The target is a bacterial protein containing a polymerase beta nucleotidyltransferase domain. Its binding site is a helical face, with exposed hydrophobic side chains between lysines, and the loop and strand that follow.

Target sequence: MITDYERNVILQYAKKYNVSSVLLFGSSIEEEGANDIDLGVRGIEKKLFFKFYAELVKHLSKPVDLVDLSRKSLFNDIVEETGVRIYG

Starting nanobody: QVQLVESGGGLVQAGGSLRLSCAASGFTIRNSIVYWYRQAPGKEREWVAAIDSDGDSPRYADSVKGRFTISRDNAKNTVYLQMNSLKPEDTAVYYCNVLREDDDDDLYRYWGQGTQVTVSA

Predicted starting complex, target first:
Amino acid sequence: MITDYERNVILQYAKKYNVSSVLLFGSSIEEEGANDIDLGVRGIEKKLFFKFYAELVKHLSKPVDLVDLSRKSLFNDIVEETGVRIYG
Amino acid sequence: QVQLVESGGGLVQAGGSLRLSCAASGFTIRNSIVYWYRQAPGKEREWVAAIDSDGDSPRYADSVKGRFTISRDNAKNTVYLQMNSLKPEDTAVYYCNVLREDDDDDLYRYWGQGTQVTVSA
């Protein structure tokens, strides 16, 4: 699970970077005190993805794993099926 | 050819200091995010520190706050981990991990081979 502060940071920068949706996946969904923030995003321009990633790293106190869901892969299909939408 | 090489590990007494280096070749770290992780025998790899592309907001795991400092030197294409007040529980193999963007906006993640840090009581 993520804190209200972490959620607000993610949503603020998702809006700034015109992200269509954000999913929370992995241990971040159910584990209290999860060590990582695992996010999948959809609808972000390729050239903005690293900038968005860097903003999250700068402002969050946990390591961030950010995945662009616009690309097809088995891993991304799993994220889409198991993730919890937190934005969009 | 992209390569990350960690160095600076060794044997040190508790209370001592070490400075680890992560030197990159084949790309510039200027536009990268760099992490330090560590793994003790029989344990899962754990995050230690992160520094973004600007270097102005470094982040640390609670277990190392106030003792470790991550920094970058873009001119030398190197990231450092200054480890002070070392404890036996800091004993681990330390890895750097780099997330970078290439000229086509593709992202790549690289791991070094690690450097051993051993802290004796």

Numbering runs sequentially along each chain, with no antibody scheme. Every structure and binding effect described here is computed, not measured.

The site runs from the target's Lys46 to Val64, with Phe49, Phe50, Tyr53, Ala54 and Val57 forming a hydrophobic patch. Each trial modifies the current lead, initially the starting nanobody.

Trial 1 combines Y35I in CDR1 with R109Y in CDR3. The binder's Tyr35 grazes the target's Tyr53, Val57, Pro63 and Val64, while Arg109 hydrogen-bonds to that Tyr53. This variant is predicted to bind far more weakly than the current lead. It has no reliable pose, so the loss cannot be traced to either edit.

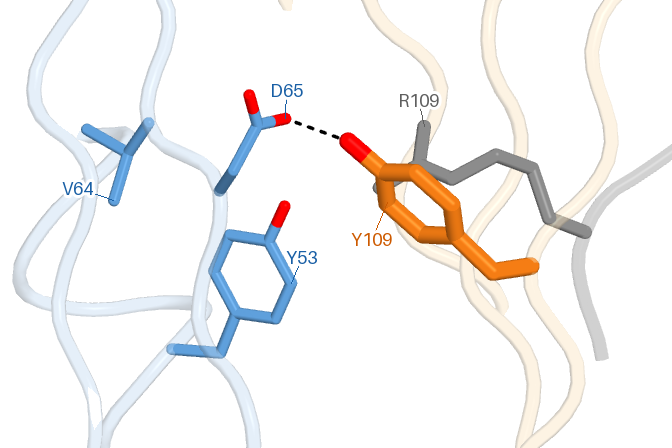
R109Y near target Tyr53, Val64 and Asp65, with the old side chain gray, the new one orange and the target's residues blue. These views use one predicted model apiece and draw its polar contacts as dashes; the text counts only contacts that most of the models share.

Trial 2 makes I33F, S57W, D106K and L107M. The binder's Ile33 rests on target Phe50, Ala54 and Val57, and its CDR2 Ser57 on target Lys58. In CDR3, Asp106 forms a salt bridge with target Lys46, and Leu107 meets target Phe49, Phe50 and Tyr53. Versus the current lead, this is modelled as much the weaker binder. No convincing complex forms. Facing a lysine with another lysine may contribute, as may the bulky rings.

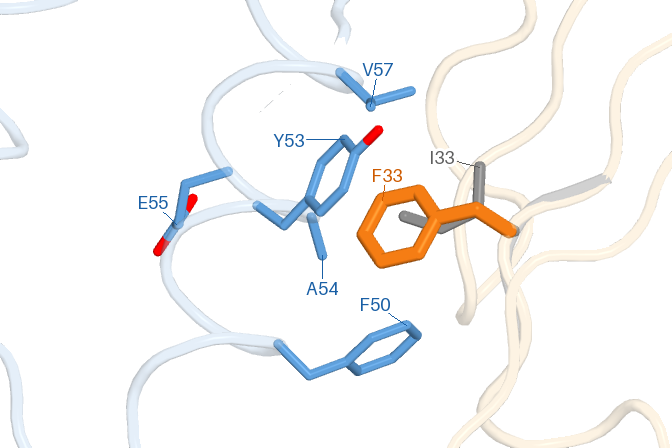
I33F, overlaid on the earlier pose, beside target Phe50, Ala54 and Val57.

Trial 3 pairs I33R with L107I, changing two binder residues that lie on the hydrophobic patch. Predicted affinity sinks far below that of the current lead. The pose becomes uncertain. Burying arginine's charge could be costly, though isoleucine's different branching might also matter.

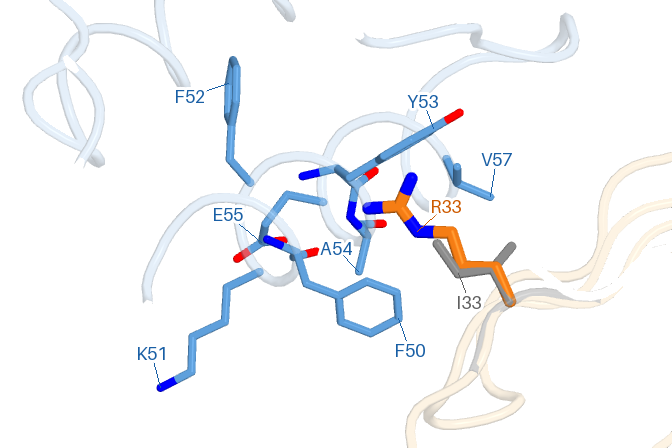
I33R, overlaid on the earlier pose, near target Phe50, Tyr53, Ala54 and Val57.

Trial 4 brings I33W, S57D, E101S and D106G. The binder's Ile33 and Glu101 both touch target Phe50, while Ser57 and Asp106 meet target Lys58 and Lys46 respectively. Binding is expected to be much weaker. With no dependable pose, crowding by tryptophan and loss of the salt bridge remain only possible causes.

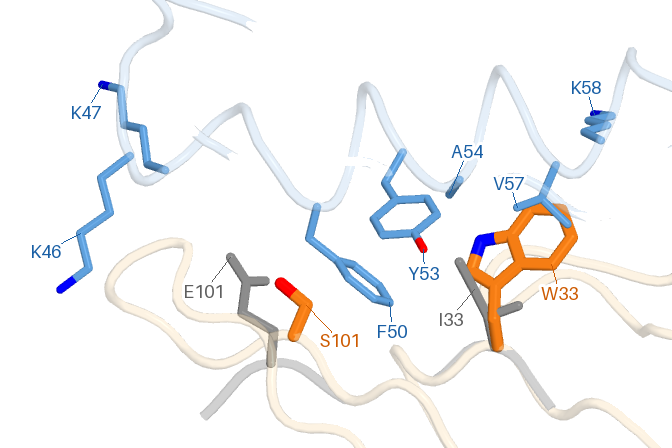
I33W and E101S, overlaid on the earlier pose, with target residues including Lys46, Phe50 and Val57.

Trial 5 is D104K, at a CDR3 residue whose backbone hydrogen-bonds to target Lys46. Against the current lead, the prediction is an about equally good binder. The bond survives, and because it uses the backbone, the side chain's charge probably matters little. The edit is not kept.

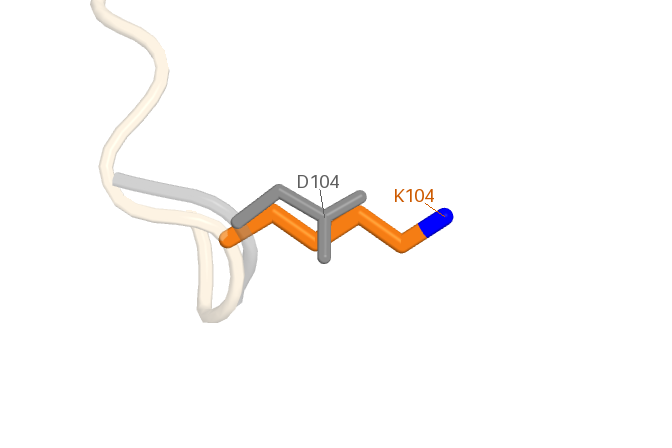
D104K, with no target residue near enough to be drawn.

Trial 6 makes S32K in CDR1, where the serine only brushes target Phe50. Computed affinity drops far below that of the current lead. No trustworthy pose remains. So light a contact does not explain this, though a long, charged side chain may fit poorly beside the patch.

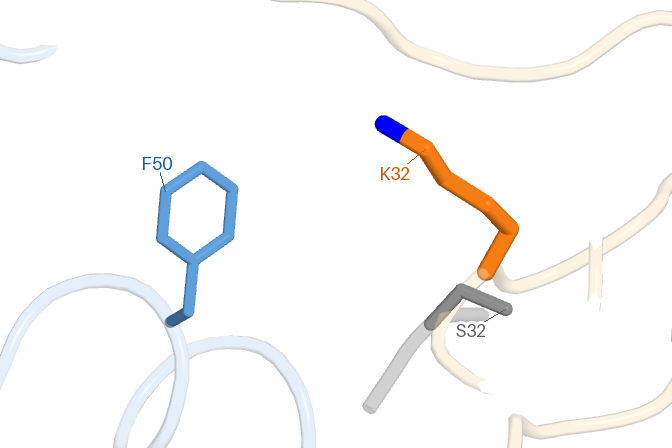
S32K beside target Phe50.

Trial 7 combines S57T, R59P, D105G and L107M. The binder's Arg59 hydrogen-bonds to the backbone of target Lys58 and Leu60 and touches target His59. Its Asp105 lies along target Lys46 and Lys47, Ser57 on Lys58, and Leu107 on the target's aromatic rings. This variant is predicted to bind far more weakly. Its placement is unresolved. Proline cannot supply arginine's hydrogen bonds, but any of the edits could contribute.

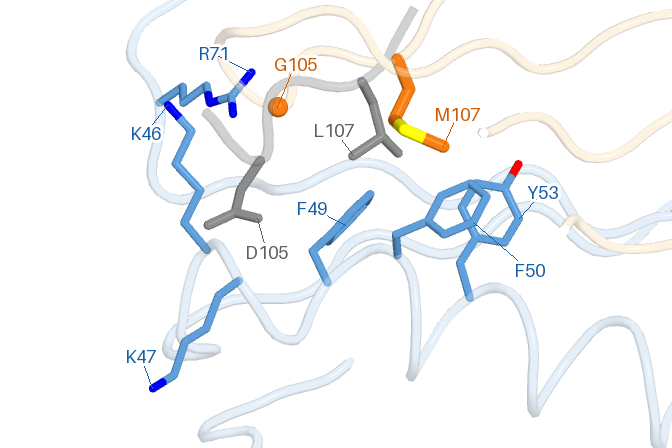
L107M and D105G near target Lys46, Lys47, Phe49, Phe50 and Tyr53.

Trial 8 makes G55D and S57T in CDR2. The binder's Gly55 has no lasting contact, while Ser57 touches target Lys58. Versus the current lead, the variant is modelled as a much weaker binder. It finds no reliable pose, and the original contacts do not explain why.

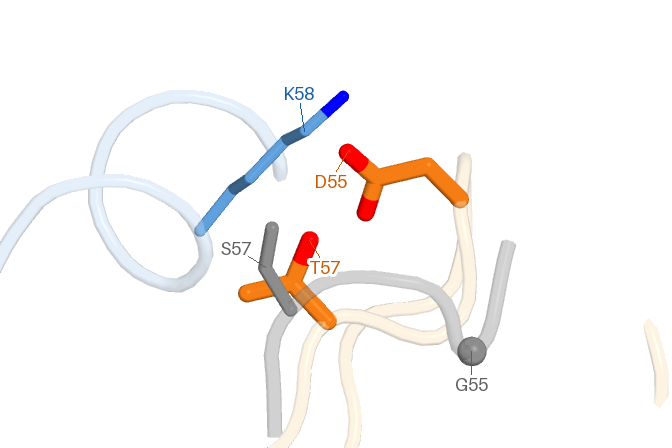
S57T and G55D, overlaid on the earlier pose, near target Lys58.

Trial 9 is D52T in CDR2, where the aspartate only grazes target Lys58. Predicted affinity rises far above that of the current lead. Thr52 packs against target Ala54, Val57 and Lys58, and the binder's Arg59 also settles against that lysine. A small, neutral side chain with a methyl group probably suits this nonpolar spot better than a carboxylate, which is costly to strip of water. This variant becomes the current lead.

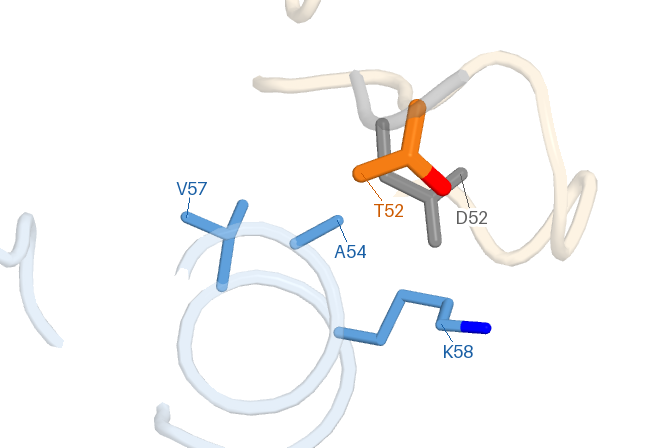
D52T beside target Ala54, Val57 and Lys58.

Trial 10 introduces S32Y, Y35T, T52Y and G55Y. The binder's Thr52 sits on target Ala54, Val57 and Lys58. Its Ser32 and Tyr35 touch the target lightly, and Gly55 has no steady partner. Binding is expected to be far weaker. No clear pose emerges, perhaps because the added rings crowd the helix, especially where threonine fitted.

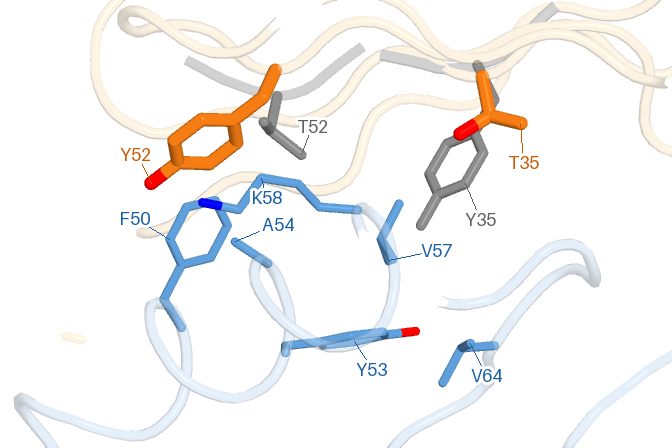
T52Y and Y35T near target Tyr53, Ala54, Val57, Lys58 and Val64.

Trial 11 makes N31G, T52D, S57I and D105G. The binder's Asn31, in CDR1, brushes target Phe50. Thr52 holds its new contacts, Ser57 meets target Lys58, and Asp105 meets target Lys46 and Lys47. Compared with the current lead, this is predicted to be the weaker binder. Asp52 and Gly105 barely reach the target, and Arg59 loses its packing on target Lys58. The binder's Tyr35 and Ser53 gain contacts with target Pro63 and Phe50 respectively, apparently too little to compensate. Undoing D52T is a likely contributor.

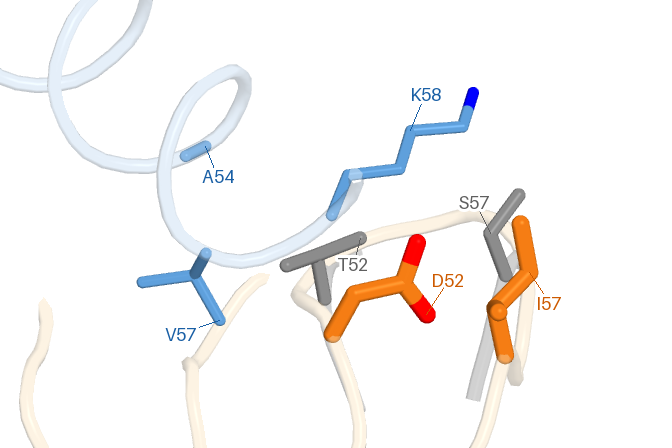
T52D and S57I near target Ala54, Val57 and Lys58.

Trial 12 pairs S53P with G55D, at CDR2 positions that have no steady target contact. Computed affinity climbs above that of the current lead. The binder's Pro53 lightly touches target Phe50 and Ala54, while Asp55 still lacks a stable partner. Proline may stiffen the loop, and aspartate may complement the lysine-rich surface, but their effects cannot be separated. Both are carried forward.

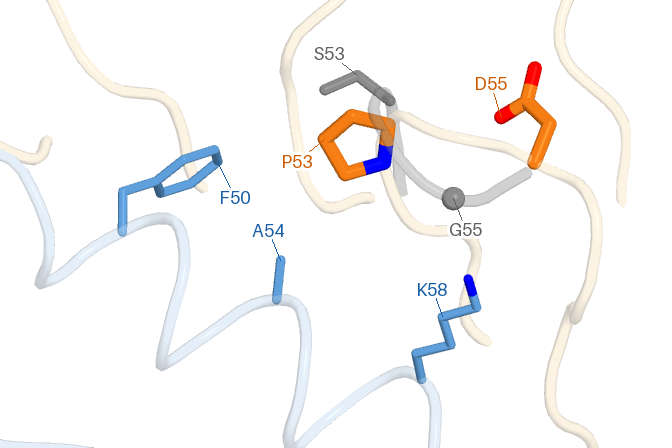
S53P and G55D near target Phe50, Ala54 and Lys58.

Trial 13 is L99Y in CDR3, where leucine contacts target Phe50 and Tyr53. This variant is predicted to bind more weakly. Tyr99 keeps only the contact with target Tyr53, which the binder's Leu107 now loses. The binder's Tyr35 gains a hydrogen bond to the backbone of target Val64, but the larger ring seems to disturb more valuable packing.

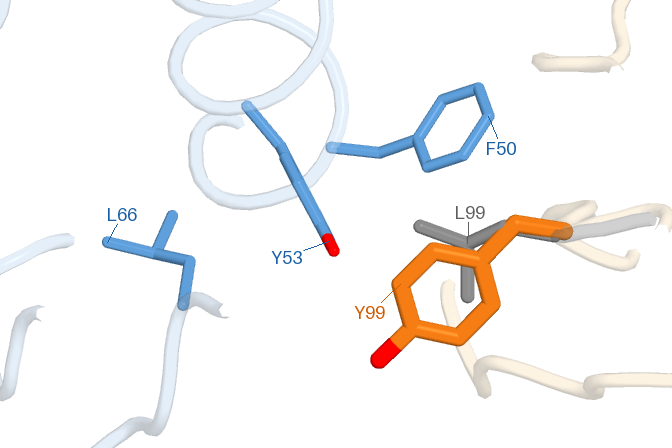
L99Y beside target Phe50, Tyr53 and Leu66.

Trial 14 is I33P, at a residue that now spans target Phe50, Tyr53, Ala54 and Val57. Versus the current lead, the model gives a far weaker binder. There is no credible pose. Proline probably cannot fill the same space, and may distort the backbone.

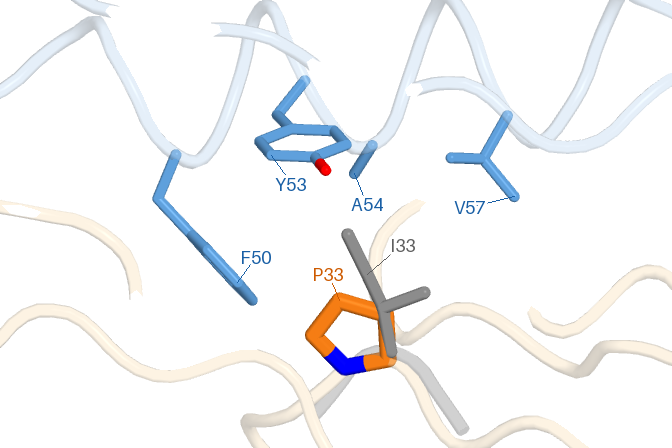
I33P, overlaid on the earlier pose, facing target Phe50, Tyr53, Ala54 and Val57.

Trial 15 is R109V, replacing the arginine that hydrogen-bonds to target Tyr53. Predicted affinity stays about level with the current lead. Val109 makes no steady contact, and the binder's Leu99 and Leu107 lose target Phe50 and Phe49 respectively. A new bond from its Tyr35 to the backbone of target Val64 may offset this. The arginine appears dispensable here, but the edit is not kept.

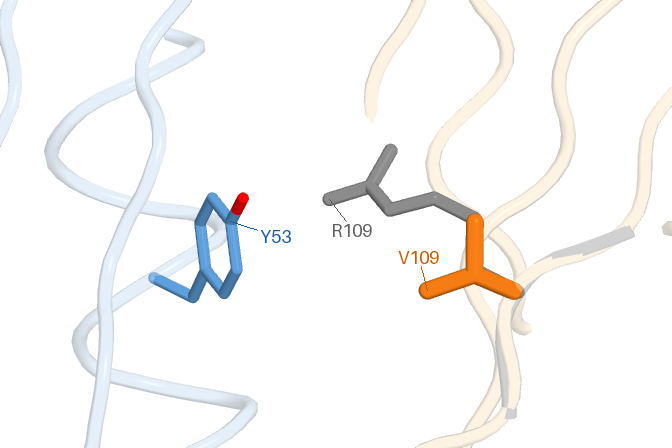
R109V near target Tyr53.

Trial 16 combines N31G, S57T, D104S and D105Y. The binder's Asn31 grazes target Phe50, and Ser57 touches target Lys58. Asp104 bonds through its backbone to target Lys46, and Asp105 lies along target Lys46 and Lys47. This variant is expected to bind more strongly. The contacts keep the same partners, so they do not explain the gain, although tyrosine may cover the lysines' hydrocarbon stems better. All four edits are kept. The current lead now holds both edits from trial 8, suggesting that their effect depends on the surrounding residues.

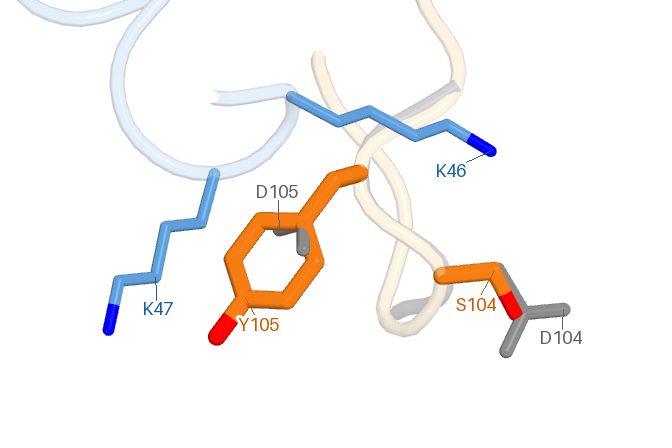
D105Y and D104S beside target Lys46 and Lys47.

Trial 17 pairs I33M with T57E. The binder's Ile33 covers the hydrophobic patch, and Thr57 rests on target Lys58. Against the current lead, this is predicted to be the weaker binder. Met33 keeps the same partners, but Glu57 loses the lysine despite its opposite charge, while the binder's Asp55 gains packing there. Either the lost contact or methionine's greater flexibility could be responsible.

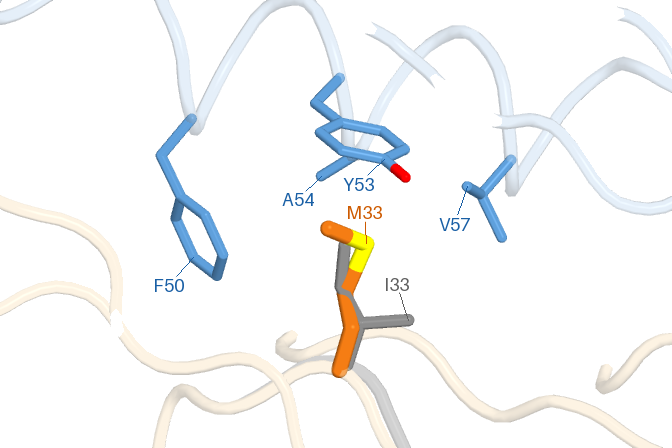
I33M facing target Phe50, Tyr53, Ala54 and Val57.

The best design overall comes from trial 16 and carries N31G, D52T, S53P, G55D, S57T, D104S and D105Y. It is predicted to bind far more strongly than the start, with a confidently modelled interface.

Final nanobody: QVQLVESGGGLVQAGGSLRLSCAASGFTIRGSIVYWYRQAPGKEREWVAAITPDDDTPRYADSVKGRFTISRDNAKNTVYLQMNSLKPEDTAVYYCNVLREDDSYDLYRYWGQGTQVTVSA

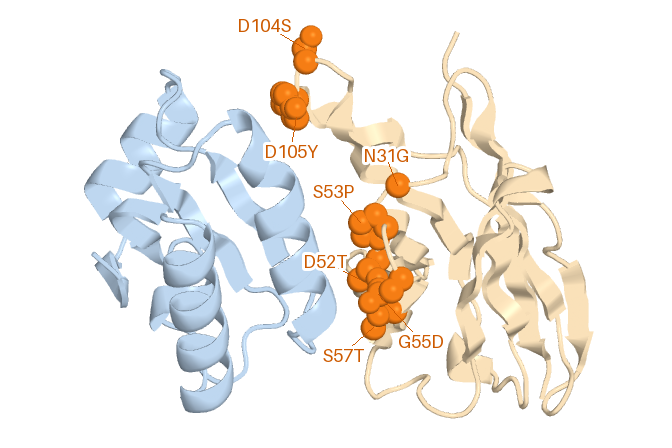
The final complex, with the target pale blue, the binder pale orange and side chains that differ from the start as orange spheres.

The predictions favor compact hydrophobic side chains over the target's central patch. These are the binder's Ile33, Leu99 and Leu107, joined by Pro53 and by a small, neutral Thr52 against target Val57 and Lys58. The flanking lysines take both charge pairing and packing. In the final model, target Lys46 forms a salt bridge with the binder's Asp106 and lies against Tyr105, while target Lys58 pairs with Asp55 and lies against Thr57. Binder position 104 contributes through its backbone and tolerates varied side chains.

The predictions argue against aspartate at binder position 52, lysine at 32, tyrosine at 99 and proline at 33. Every variant that replaces Ile33 fares worse, although most carry other edits too. What this target appears to want is close nonpolar packing at the center, with acidic groups at the edges where they can reach a lysine.